The target is an acetyltransferase from Bacteroidota, possibly a single domain of it.

Target sequence: MKCGANTLITDSDWHLEDARTGKPQPIVIEDNVWLGVNVTVLKGVRIGANSVIGAHSLVVKDIPANVIAAGNPCKVIKAL

Starting nanobody, numbered sequentially along the chain: QVQLVESGGGLVQAGGSLRLSCAASGIIDSIFEEGWYRQAPGKERELVAGIVIGNDGRYYADSVKGRFTISRDNAKNTVYLQMNSLKPEDTAVYYCAAVSYDGRPRMYWGQGTQVTVSS

This is the structural model for those sequences.
Amino acid sequence: MKCGANTLITDSDWHLEDARTGKPQPIVIEDNVWLGVNVTVLKGVRIGANSVIGAHSLVVKDIPANVIAAGNPCKVIKAL
Amino acid sequence: QVQLVESGGGLVQAGGSLRLSCAASGIIDSIFEEGWYRQAPGKERELVAGIVIGNDGRYYADSVKGRFTISRDNAKNTVYLQMNSLKPEDTAVYYCAAVSYDGRPRMYWGQGTQVTVSS
């Protein structure tokens, strides 16, 4: 997967694995996503295109495209 | 353009308290997040606390949880950092930051205010 906006994550998936289970669950960050400082994205999460994730957020569920989301846990604040 | 001006820094003894203020002016309607960062000599700038505008979500670095409180006065466009039980390791320049969205996210910084905690 290619990220279009010089995010910290290019076309690579992050694997936040539980070593005991061993199952990879890819992280997908679509194009033009902006991640704030100290964002944590859990395994299996998709972040939709153009979305903006606030600092220190914990992303535990998919984030739709074209939103601003933030918090721990990360929640949608508003549409872009 | 957004301008951020910090105030309230100073010298305080360990165990004491300080309250920092950050007033925002300019084109501020698109700010969705504000926060405080700090930088001690020889260290990288680190996030201290932040507040999400719109849902009042707040977050803190582990090192300050329970001691620092972030708040915002929406009428004054001012964010505050109440710092209690201060420790010498809290000594740093504290920076206010804001993130706006106007077609793209942008980050703005204040000039910084020095906090010095003596033992």
């Amino acid at each position: 997967m290619k990220c279009g906006a010089n995010t910290l994550i290019t076309d690579s998936d992050w694997h936040l694995e539980d070593a005991r289970t061993g199952k990879p669950q890819p992280i997908v960050i679509e194009d033009n996503v902006w991640l704030g400082v100290n964002v944590t994205v859990l395994k299996g999460v998709r972040i939709g295109a153009n979305s903006v994730i606030g600092a220190h957020s914990l992303v535990v569920k998919d984030i739709p495209a074209n939103v601003i989301a933030a918090g721990n846990p990360c929640k949608v604040i508003k549409a872009l | 353009q957004v301008q951020l001006v910090e105030s309230g820094g100073g010298l305080v003894q360990a165990g004491g308290s300080l309250r920092l203020s950050c007033a925002a002016s300019g084109i501020i309607d698109s700010i969705f997040e504000e926060g405080w960062y700090r930088q001690a000599p020889g260290k990288e700038r680190e996030l201290v606390a932040g507040i999400v505008i719109g849902n009042d979500g707040r977050y803190y670095a582990d090192s300050v949880k329970g001691r620092f409180t972030i708040s915002r006065d929406n009428a004054k466009n001012t964010v505050y950092l109440q710092m209690n039980s201060l420790k010498p390791e809290d000594t740093a320049v504290y920076y206010c930051a804001a993130v706006s969205y106007d077609g793209r996210p942008r980050m703005y910084w204040g000039q910084g205010t020095q906090v010095t905690v003596s033992s």

All structures and binding effects described here come from computational prediction, not from laboratory tests.

Status of P105V: predicted affinity is about that of the parent sequence. Valine takes over the contacts of this CDR3 proline with target W34 and V52, suggesting that another small nonpolar residue can serve here. Binder Y37 loses contact with target V37, and binder V99 with target W34, at no evident net cost. Proline is kept.

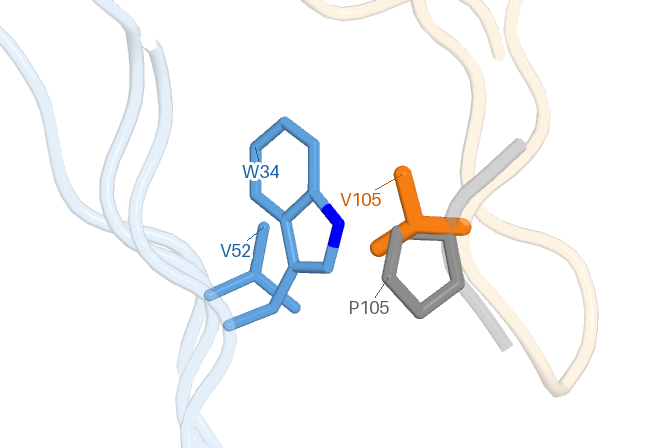
P105V beside target W34 and V52, with the old side chain in gray, the new one in orange and target residues in blue. Throughout, dashed lines are the polar contacts of just the one model drawn; some don't hold up in repeat predictions, and the text doesn't count them.

The E33Y+Y59D mutant is predicted to bind more weakly than the parent sequence. In the parent, CDR1 residue E33 lies against target G54 and A55 and hydrogen-bonds to the A55 backbone, while CDR2 residue Y59 touches target A55 and H56. The mutant cannot be placed reliably on the target, and the effects of the two substitutions cannot be separated.

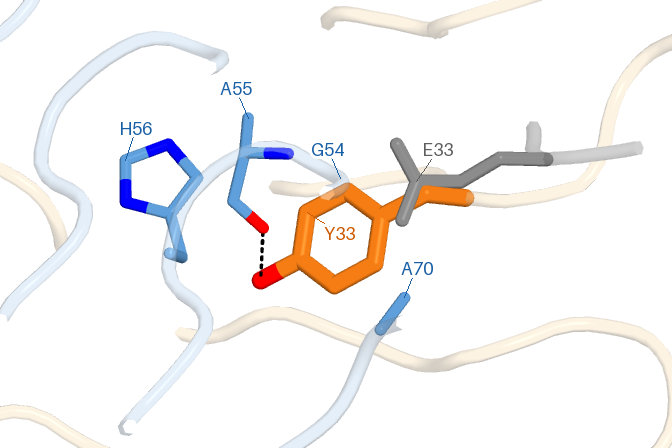
E33Y with target G54, A55, H56 and A70.

P105W: modelled binding deteriorates relative to the parent sequence. No dependable binding geometry emerges. The large indole may be hard to accommodate where proline meets target W34 and V52.

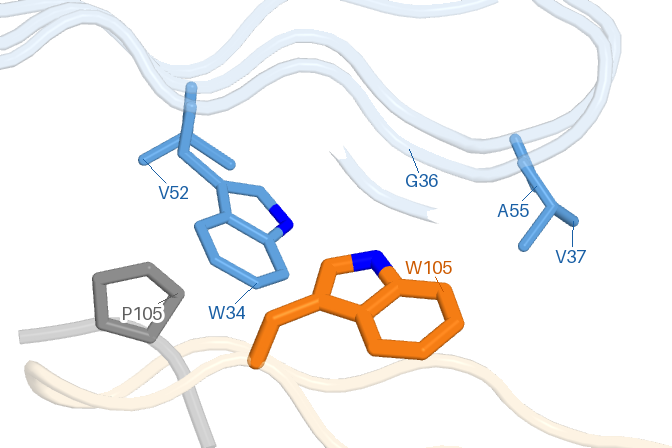
P105W with target W34, G36, V37, V52 and A55.

With F32K, the nanobody is expected to rank far below the parent sequence as a binder. F32, in CDR1, rests on target V52 and I68, whereas the mutant's position is uncertain. Lysine probably suits this hydrophobic patch poorly, since it removes the ring and brings a charge that is costly to bury.

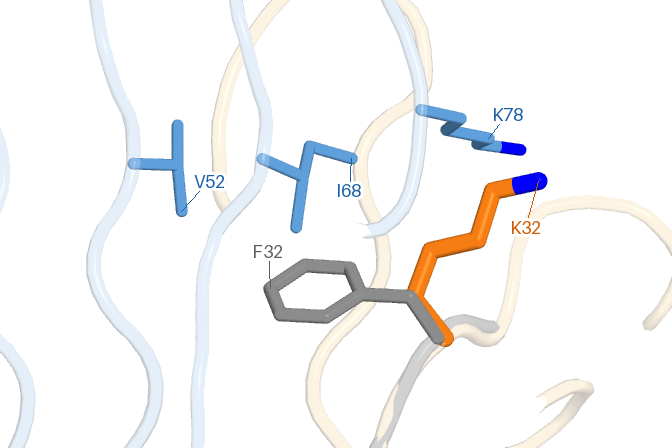
F32K laid onto the parent's pose, with target V52, I68 and K78.

In the D102E mutant, predicted recognition of the target is essentially intact. Neither acidic residue makes a persistent target contact from this CDR3 position, so the extra methylene appears to matter little. Aspartate stays.

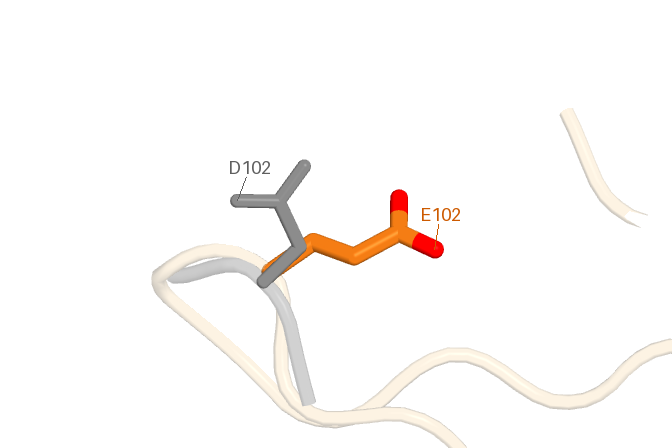
D102E, with no target residue close enough to be drawn.

Status of Y101R: predicted affinity is greatly diminished versus the parent sequence. Y101, in CDR3, covers target V52, I68 and L80, sharing a hydrophobic patch with binder F32. Arginine yields no trustworthy complex, plausibly because its charged group is a poor partner for these aliphatic side chains.

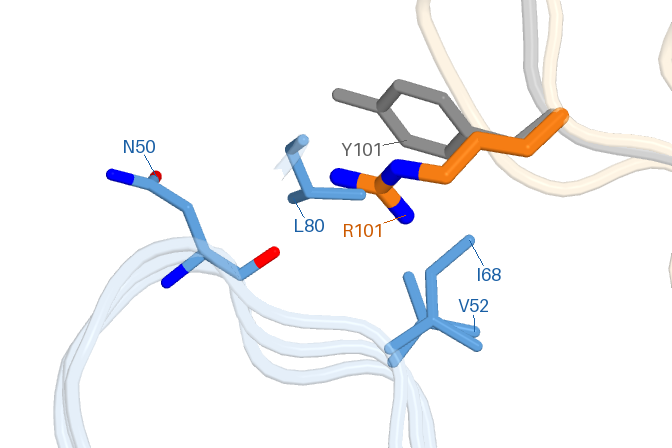
Y101R laid onto the parent's pose, with target N50, V52, I68 and L80.

The P105M mutant is computed to bind about as strongly as the parent sequence. Methionine retains target W34 and V52 and also reaches G36. Elsewhere, binder F32 gains target G54 and I77, and framework residue Y37 exchanges its contact with target V37 for a hydrogen bond to target H56. Binder Y59 loses target A55, and binder V99 loses target W34. These gains and losses may offset each other, and the substitution is not adopted.

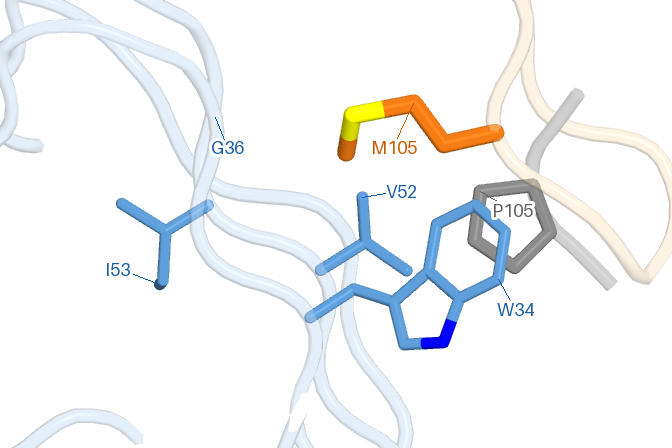
P105M with target W34, G36, V52 and I53.

E33S: predicted binding declines from that of the parent sequence. The complex is too uncertain to assign contacts. Serine can form hydrogen bonds, but is probably too short to lie along target G54 and reach the A55 backbone as glutamate does.

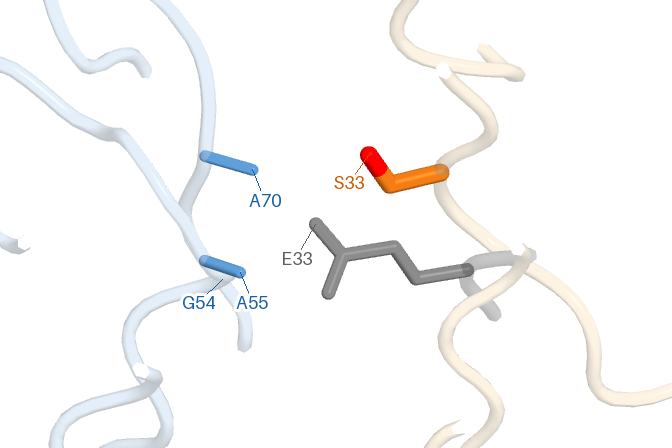
E33S with target G54, A55 and A70.

With F32N, the nanobody is predicted to rank below the parent sequence. It finds no well-defined placement. A small polar amide would cover target V52 and I68 less well than a phenyl ring, which suggests that the problem with lysine was not charge alone.

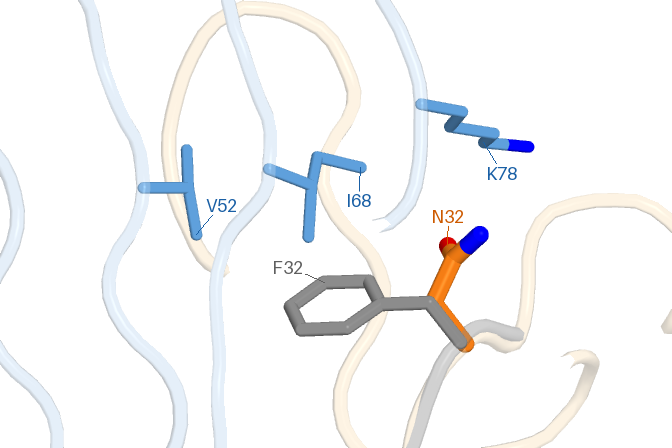
F32N laid onto the parent's pose, with target V52, I68 and K78.

In the F32L+Y59E mutant, modelled recognition of the target is much poorer. The parent has aromatic rings against target V52 and I68 (from F32) and A55 and H56 (from Y59), and without them no reliable arrangement is found. Leucine preserves hydrophobicity, but the accompanying glutamate prevents judging it alone.

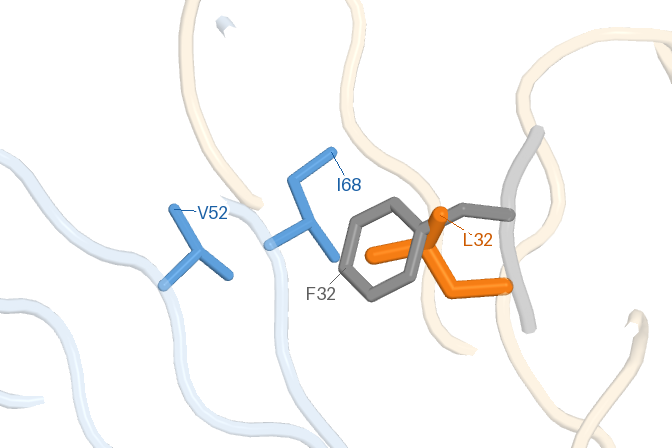
F32L with target V52 and I68.

Status of E33H+V99I: computed affinity is lower than that of the parent sequence. The substitutions alter both the hydrogen-bond partner of target A55 and a CDR3 residue that touches target W34. The mutant's contacts are unresolved, and this pair alone does not show which change is responsible.

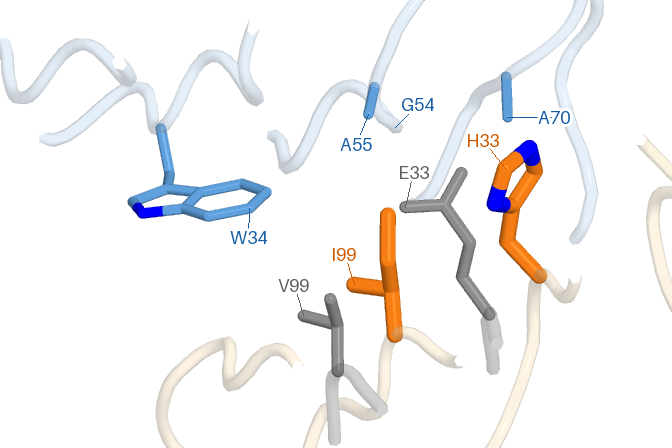
E33H+V99I with target W34, G54, A55 and A70.

The P105L mutant is expected to bind more weakly than the parent sequence. Its docking is uncertain, so contacts do not explain the result. Since valine and methionine are both tolerated beside target W34 and V52, side-chain shape may matter more than size or hydrophobicity alone.

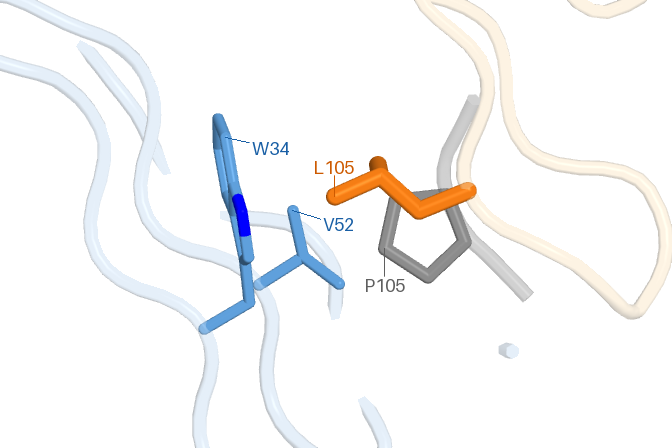
P105L with target W34 and V52.

E33V: predicted binding falls relative to the parent sequence. No convincing complex is obtained. Valine is short and its side chain cannot hydrogen-bond, so it presumably cannot reproduce the link from glutamate to the target A55 backbone.

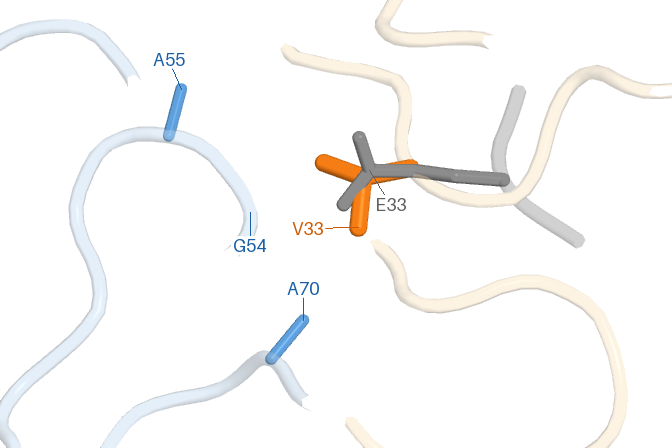
E33V with target G54, A55 and A70.

With E33Q, the nanobody is predicted to rank above the parent sequence. Glutamine preserves the contacts with target G54 and A55 and the hydrogen bond to the A55 backbone. It has the reach of glutamate but is neutral and can also donate hydrogen bonds, which may make it easier to bury against the target's main chain.

Binder F32 also gains target G54 and I77, binder Y37 trades target V37 for a hydrogen bond to H56, and binder Y59 loses target A55. The same shifts accompanied P105M without net benefit, so they are unlikely to be the whole explanation. E33Q becomes part of the parent sequence.

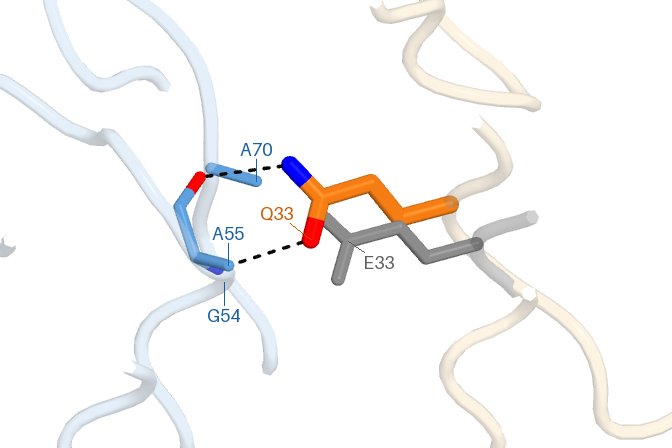
E33Q with target G54, A55 and A70.

In the V99I mutant, predicted recognition of the target is better than in the new parent sequence. Isoleucine keeps the contact with target W34 and extends to A55, so its extra carbon probably fills a small gap. This points to histidine as the likelier liability in E33H+V99I, although the backgrounds differ. V99I is carried forward.

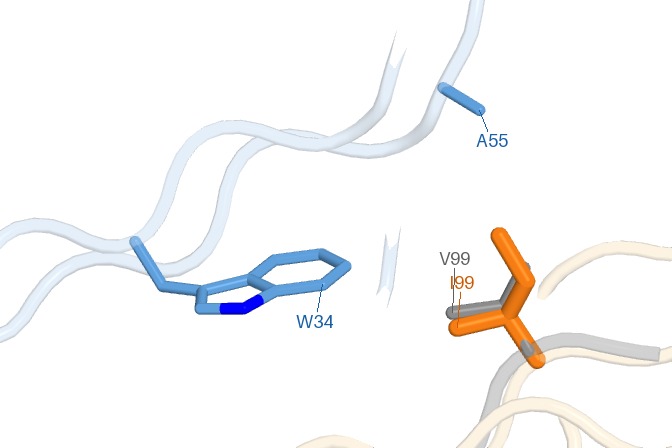
V99I with target W34 and A55.

Status of G57D+Y59Q: modelled affinity is improved over the parent sequence. In CDR2, G57 had no lasting target contact, whereas aspartate touches target G71 and hydrogen-bonds to the N72 backbone. Glutamine maintains the contact that Y59 made with target H56 and adds a hydrogen bond to its backbone, while binder F32 loses target I77. Both polar groups appear to suit the accessible main chain of these target loops, but neither substitution can be credited separately. Both are kept.

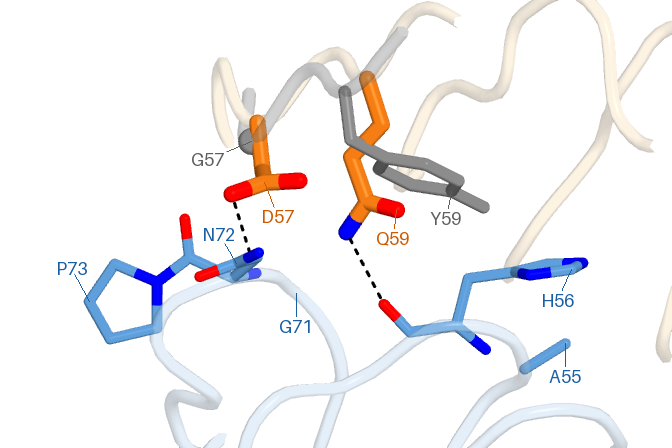
G57D+Y59Q with target A55, H56, G71, N72 and P73.

The I99F mutant is predicted to bind more weakly than the parent sequence. Phenylalanine still touches target A55 but loses W34, and the return of the contact between binder F32 and target I77 evidently does not compensate. The ring may be too bulky or rigid to fit against W34 as valine and isoleucine do. Isoleucine is retained.

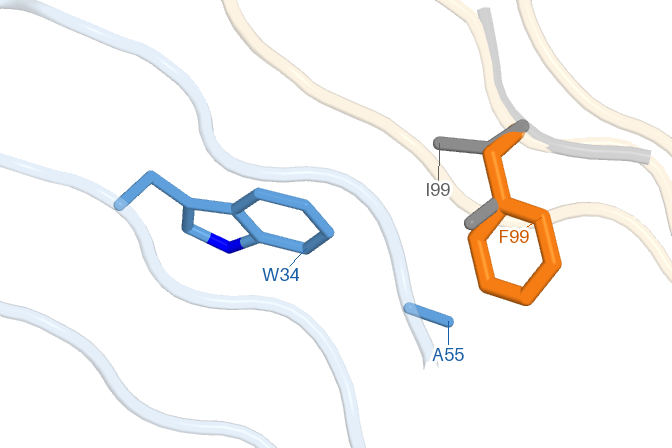
I99F with target W34 and A55.

The best design carries E33Q+G57D+Y59Q+V99I. It is predicted to bind far better than the starting nanobody, with moderate confidence in the modelled interface.

Final sequence: QVQLVESGGGLVQAGGSLRLSCAASGIIDSIFQEGWYRQAPGKERELVAGIVIGNDDRQYADSVKGRFTISRDNAKNTVYLQMNSLKPEDTAVYYCAAISYDGRPRMYWGQGTQVTVSS

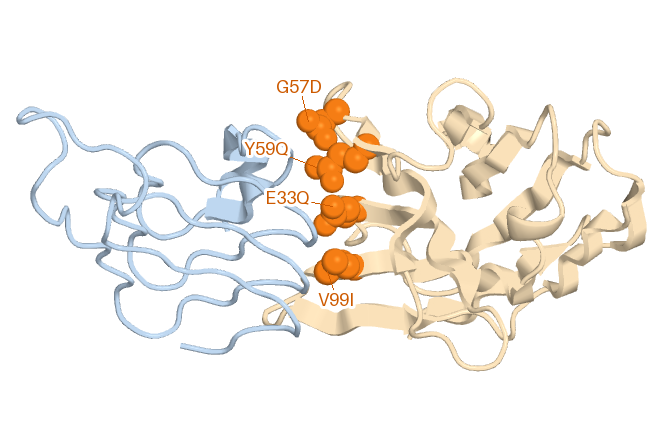
The final complex, with the target in pale blue, the binder in pale orange and side chains that differ from the start as orange spheres.

For this target, the predictions favor hydrophobic coverage combined with hydrogen bonds to loop backbones. Binder F32 and Y101 supply aromatic rings over target V52 and I68, with Y101 extending to L80. Binder position 99 does best with a medium-sized branched aliphatic residue, isoleucine, against target W34 and A55, while position 105 accepts proline, valine or methionine. Among polar contacts, the predictions favor glutamine at binder position 33 for the target A55 backbone, and binder D57 with Q59 for the backbones of target N72 and H56. Binder Y37 and L47 against target H56, and binder V52 against target A70 and I77, complete the interface but were not varied.

The predictions disfavor lysine or asparagine at binder position 32, arginine at 101, short side chains at 33, phenylalanine at 99, and leucine or tryptophan at 105. Aromatic residues at 33 and acidic residues at 59 are also suspect, though they appeared only in double mutants.